Substitutions in a minibinder against an FCB group cytochrome c

The target was a cytochrome c, a heme-carrying electron-transfer protein, from the FCB group of bacteria. The site combined helical residues with exposed loops, and the binder was a helical design of 71 residues.

Target sequence: MKFLTTLSLISILLITGCGSPENDKSSAADKTPGSEFTAFELEHGIGPITEDITISTSDLEKIEKGRQIFDSKCAACHLMTERFVGPALGDVTERRSDAFIMNMILNPSDMARKHPEGLKMLAEYMTPMPFQNVTEEDARAITAYLKHLAEQP

Starting binder: SKLFKKYLKKFRKLRKEFYKKHLAKEKDPEKLVEKVAKFRKAVIKGMEEEGVSPEIIAKVMGMGYQDYLNQ

On the target, helices contributed R113, L119 and L122 to Y125, while loops supplied C77, R83 to V85, M126 to P128 and P130. The binder's first helix ran from target F84 toward A123, and its second lay across R113, L119, L122, M126 and P128. All structures and outcomes here were computed, with binding judged from predicted interfaces rather than measured. Each candidate was a substitution in the baseline, the best binder up to that point.

Once L23A was introduced, the predicted interaction was essentially unaltered. The first-helix leucine had rested against target A123 and M126, and alanine reached only A123. Elsewhere, binder R15 gained hydrogen bonds to the backbone of target F84 and V85, and binder Y19 met target E124, perhaps offsetting the loss. The starting design remained the baseline.

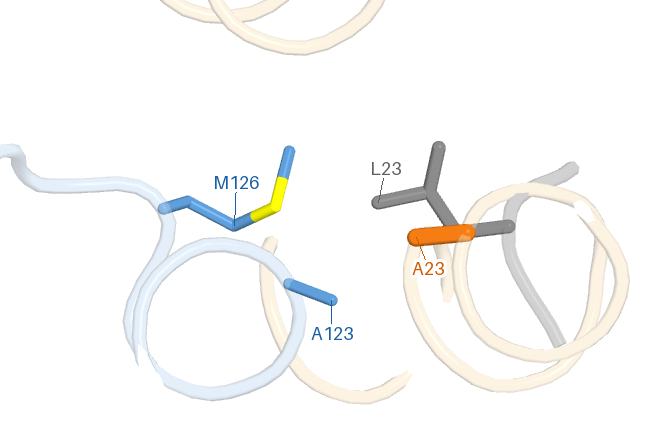
L23A beside target A123 and M126, with the old side chain gray, the new one orange and target residues blue. These views use one predicted model apiece and draw its polar contacts as dashes; only those that persist from model to model count as bonds in the text.

The Y7F variant was compared with the baseline, and its predicted binding was judged equivalent. This first-helix tyrosine had no consistent partner on the target. Without the hydroxyl, the ring touched target F3 in the hydrophobic N-terminal stretch, to no evident benefit.

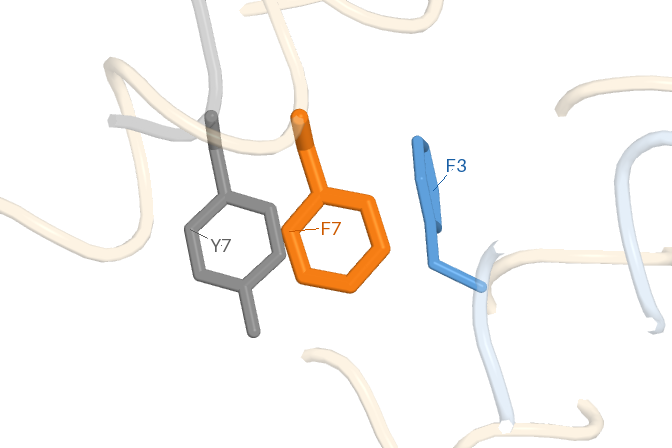
Y7F with target F3.

Against the target, A42F was predicted to perform on par with the baseline. The second-helix alanine had only grazed target T6, L7 and I10. Phenylalanine settled against L7, but this added nonpolar contact earned it no place in the baseline.

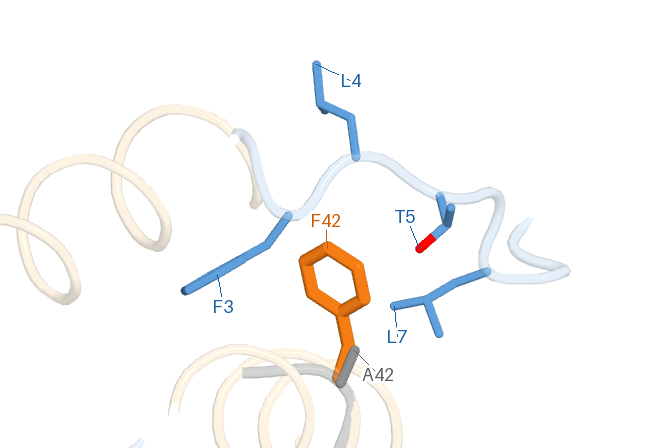
A42F near target F3, L4, T5 and L7, with the old binder laid onto the new pose.

With A42D, the modelled interaction also held about level. Aspartate made no lasting target contact, the pose shifted, and binder L32 lost touch with target A123. Since both a ring and a charge were tolerated, position 42 probably contributed little, and alanine stayed.

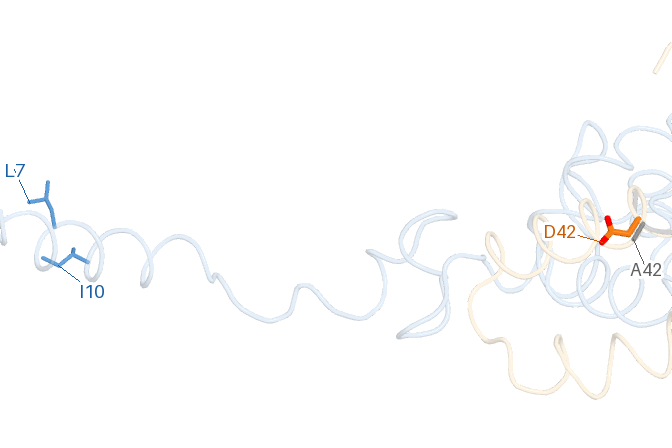
A42D near target L7 and I10.

Binding of R40I was predicted to be far worse than the baseline's. From the second helix, arginine had donated a hydrogen bond to the backbone of target M126 and lain against P128. Isoleucine has neither that reach nor a side-chain donor, which may explain why the variant could not be placed reliably on the target.

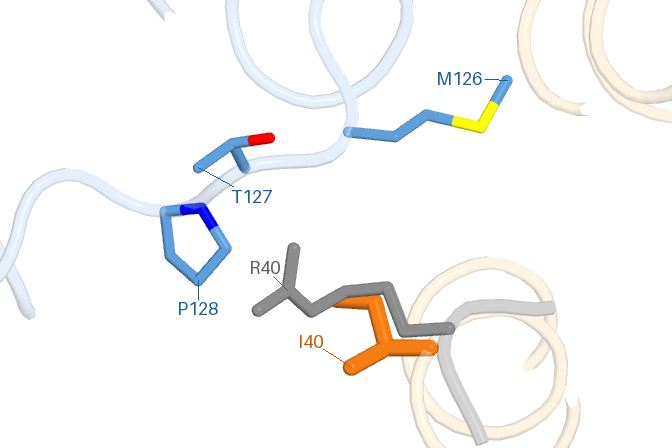
R40I with target M126, T127 and P128.

F11V was expected to perform worse than the baseline, and its pose was uncertain. The first-helix phenylalanine had only brushed target Y125, M126 and T127, so direct contacts hardly explained the loss. Possibly the ring supported neighboring side chains, or the helix suffered from a beta-branched residue.

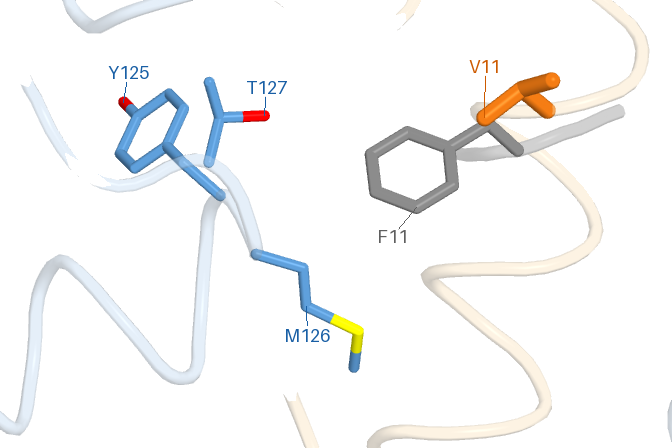
F11V with target Y125, M126 and T127.

Once L23K was introduced, the predicted interaction weakened sharply, leaving no dependable pose. Alanine had been tolerated here, so losing leucine's bulk was an unlikely cause. More plausibly, a long charged side chain did not suit the nonpolar surface of target A123 and M126.

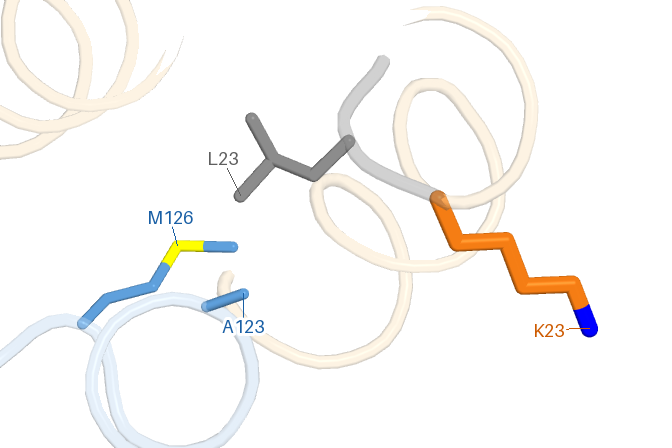
L23K near target A123 and M126, with the variant laid onto the earlier design's pose.

The R15Y variant was judged far worse in predicted binding. The first-helix arginine had lain along target Y125 and M126 and hydrogen-bonded to the Y125 backbone. Tyrosine removed a like-charge approach to target R83, yet gave no convincing pose. I would infer that arginine's flexible reach and hydrogen bonding outweighed any repulsion.

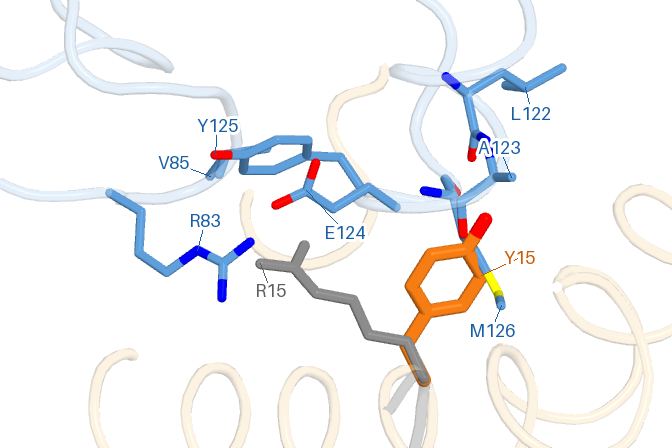
R15Y near target R83, V85 and L122 to M126, with the variant laid onto the earlier design's pose.

Against the target, L23P was predicted to perform worse than the baseline. Where leucine had met target A123 and M126, the proline variant offered no trustworthy arrangement. Proline lacks the amide hydrogen that a helix normally uses, so a disturbed first helix was a reasonable suspect.

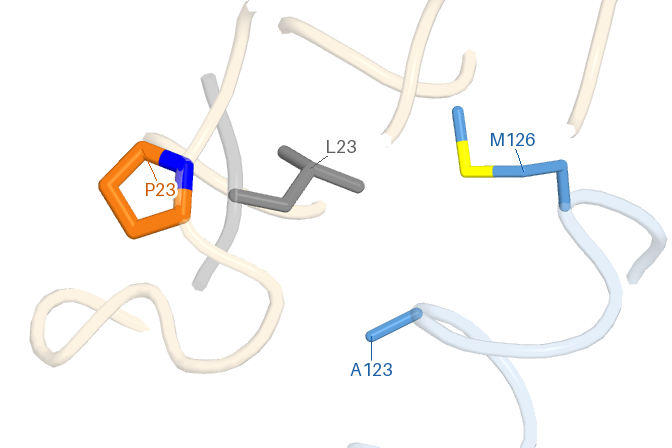
L23P with target A123 and M126.

With E49G, the computed interaction persisted much as before. Neither glutamate nor glycine at this second-helix position held a contact with the target, although the pose moved. The substitution was not kept.

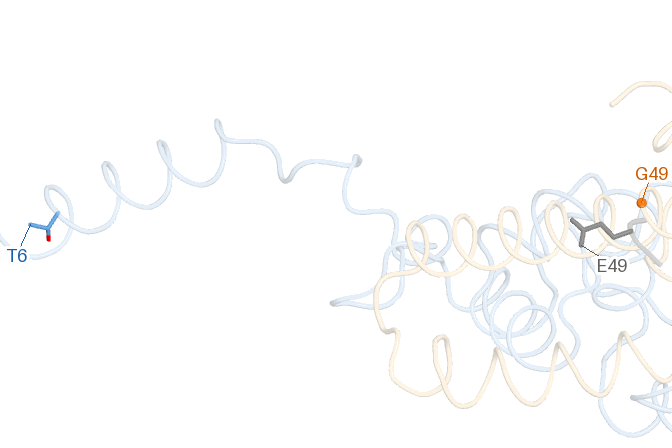
E49G near target T6.

E49D was likewise judged equivalent in predicted binding. The shorter acid also stayed clear of the target, while the pose shifted and binder F11 came against target M126. Neither charge nor length seemed to matter much at position 49, and glutamate remained.

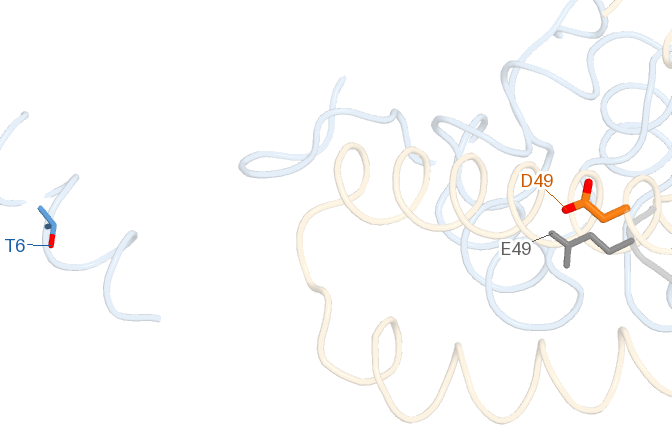
E49D near target T6.

H22I was predicted to perform worse than the baseline, with no well-defined pose. The first-helix histidine had made only glancing contact with target S11, too little to account for the result. A branched aliphatic side chain may have suited this part of the binder poorly.

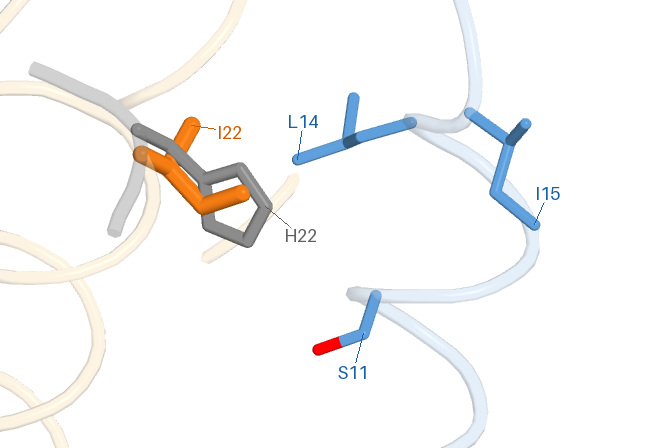
H22I with target S11, L14 and I15.

Once F39W was introduced, the modelled interaction stayed about the same. Tryptophan covered target M126 from the second helix, as phenylalanine had. Aromatic rings pair well with methionine, but the larger one found no new partner, and phenylalanine was retained.

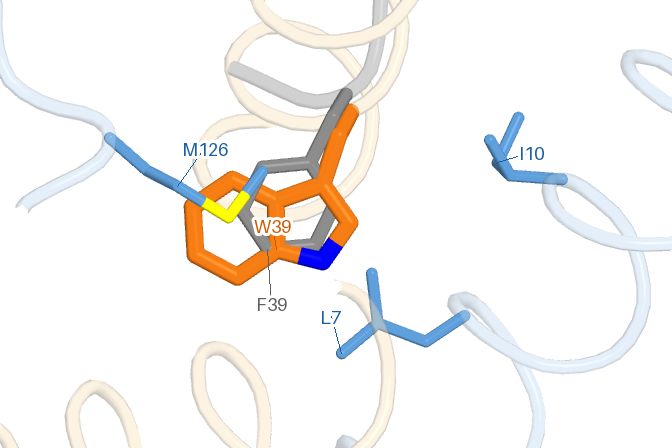
F39W with target L7, I10 and M126.

The F18Y variant was compared with the baseline, and its predicted binding was judged better. The first-helix ring kept its contact with target M126 and now also touched target I15. Tyrosine preserves the aromatic face while adding a polar tip, which may have suited a partly exposed position, although no hydrogen bond to the target appeared. This candidate became the baseline.

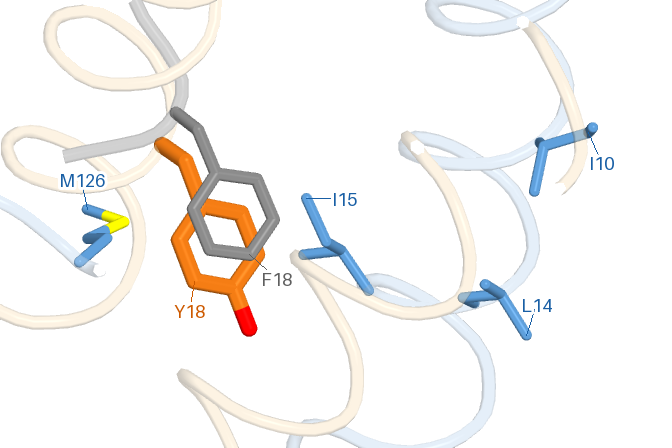
F18Y with target I10, L14, I15 and M126.

Against the target, P29L was predicted to perform far worse than the new baseline. Proline, at the start of the second helix, had nestled against target P33 and L119, whereas the leucine variant had no credible placement. Leucine is also nonpolar, so proline's compactness or its restraint on the backbone was probably what mattered.

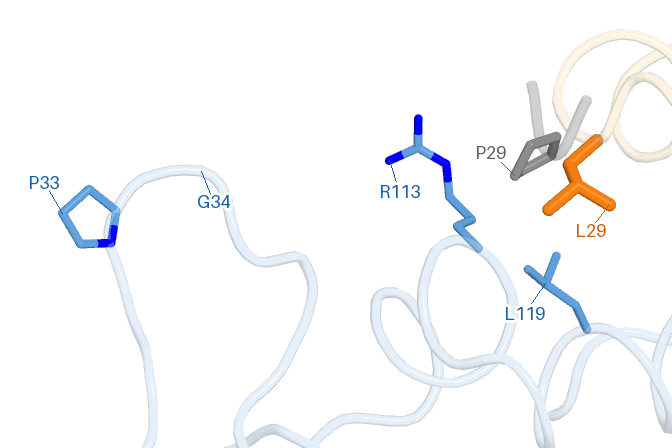
P29L with target P33, G34, R113 and L119.

With H22Y, the predicted interaction was about unchanged. In this baseline the histidine touched target I15, and tyrosine gave up that contact without apparent cost. Taken with the isoleucine result, this hinted that a flat ring mattered more here than touching the target. Histidine stayed.

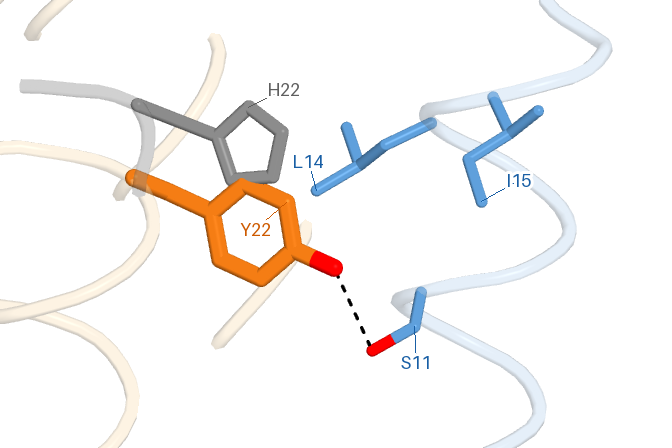
H22Y with target S11, L14 and I15.

L23A, now made alongside Y18, was judged better than the baseline in predicted binding. Alanine only skimmed target A123 and M126, where leucine had pressed on both. Again binder R15 gained hydrogen bonds to the backbone of target F84 and V85, and binder Y19 reached target E124. The smaller residue may have let the helix settle differently, but the same gains had brought no advantage alongside F18, so contacts did not explain the dependence on background. The baseline now carried F18Y/L23A.

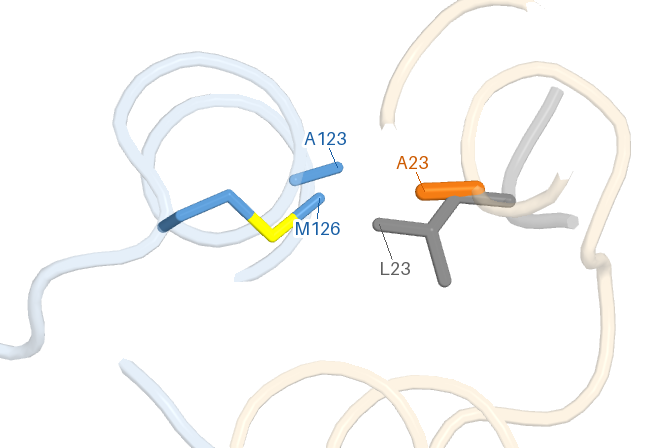
L23A in the Y18 background, with target A123 and M126.

V36F was expected to perform far worse than that baseline, and no pose could be assigned with confidence. The second-helix valine had fitted against target L122 and M126, in the middle of the interface. A phenyl ring probably needed more room than this spot offered.

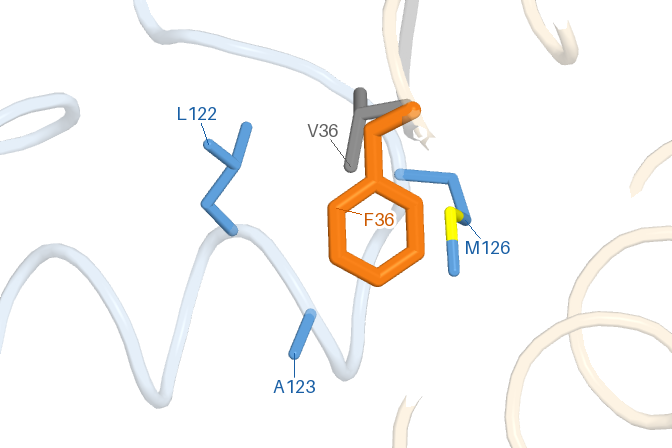
V36F near target L122, A123 and M126, with the variant laid onto the earlier design's pose.

Once R12Q was introduced, the predicted interaction strengthened greatly. This first-helix arginine had hydrogen-bonded to the backbone of target R83 and F84 in the starting design, but by now made only marginal contact with them. Glutamine formed a hydrogen bond to the F84 backbone, the pose shifted, and binder L8 reached target V85. A shorter, neutral amide plausibly fitted this loop better while removing positive charge near target R83. The substitution was kept.

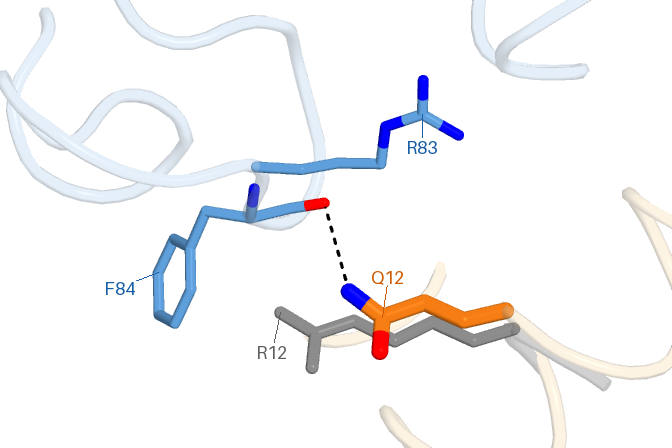
R12Q with target R83 and F84.

The best design overall was R12Q/F18Y/L23A, which had a confidently modelled interface and was predicted to bind far better than the start.

Final binder: SKLFKKYLKKFQKLRKEYYKKHAAKEKDPEKLVEKVAKFRKAVIKGMEEEGVSPEIIAKVMGMGYQDYLNQ

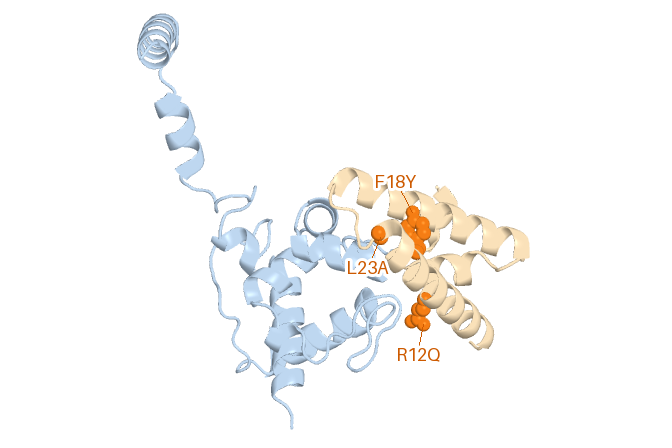
The whole final complex, with the target pale blue, the binder pale orange and the side chains that differ from the start as orange spheres.

For this target, the predictions favored a nonpolar surface built around its M126. Binder F11, Y18 and F39 supplied rings there, with tyrosine preferred at 18 and tryptophan tolerated at 39. The compact V36 fitted against target L122 and M126, and P29 against target L119. At binder position 23, facing target A123, alanine was preferred once Y18 was present. Binder F4 and L8 covered the target's F84 loop, while Y19, L32 and V33 lined its helical surface, though none of these five was varied.

The predictions also favored hydrogen bonds to exposed target backbone: binder Q12 to F84, binder R15 to F84, V85 and Y125, and binder R40 to M126. That meant long arginines at 15 and 40, but a neutral amide at 12. The substitutions to avoid were tyrosine at 15, isoleucine at 22 or 40, valine at 11, lysine or proline at 23, leucine at 29 and a bulky ring at 36. Changes at binder positions 7, 42 and 49 made little predicted difference, and the target's N-terminal stretch looked an unreliable place to seek contacts, since even the one between binder Y18 and target I15 was absent from the final model.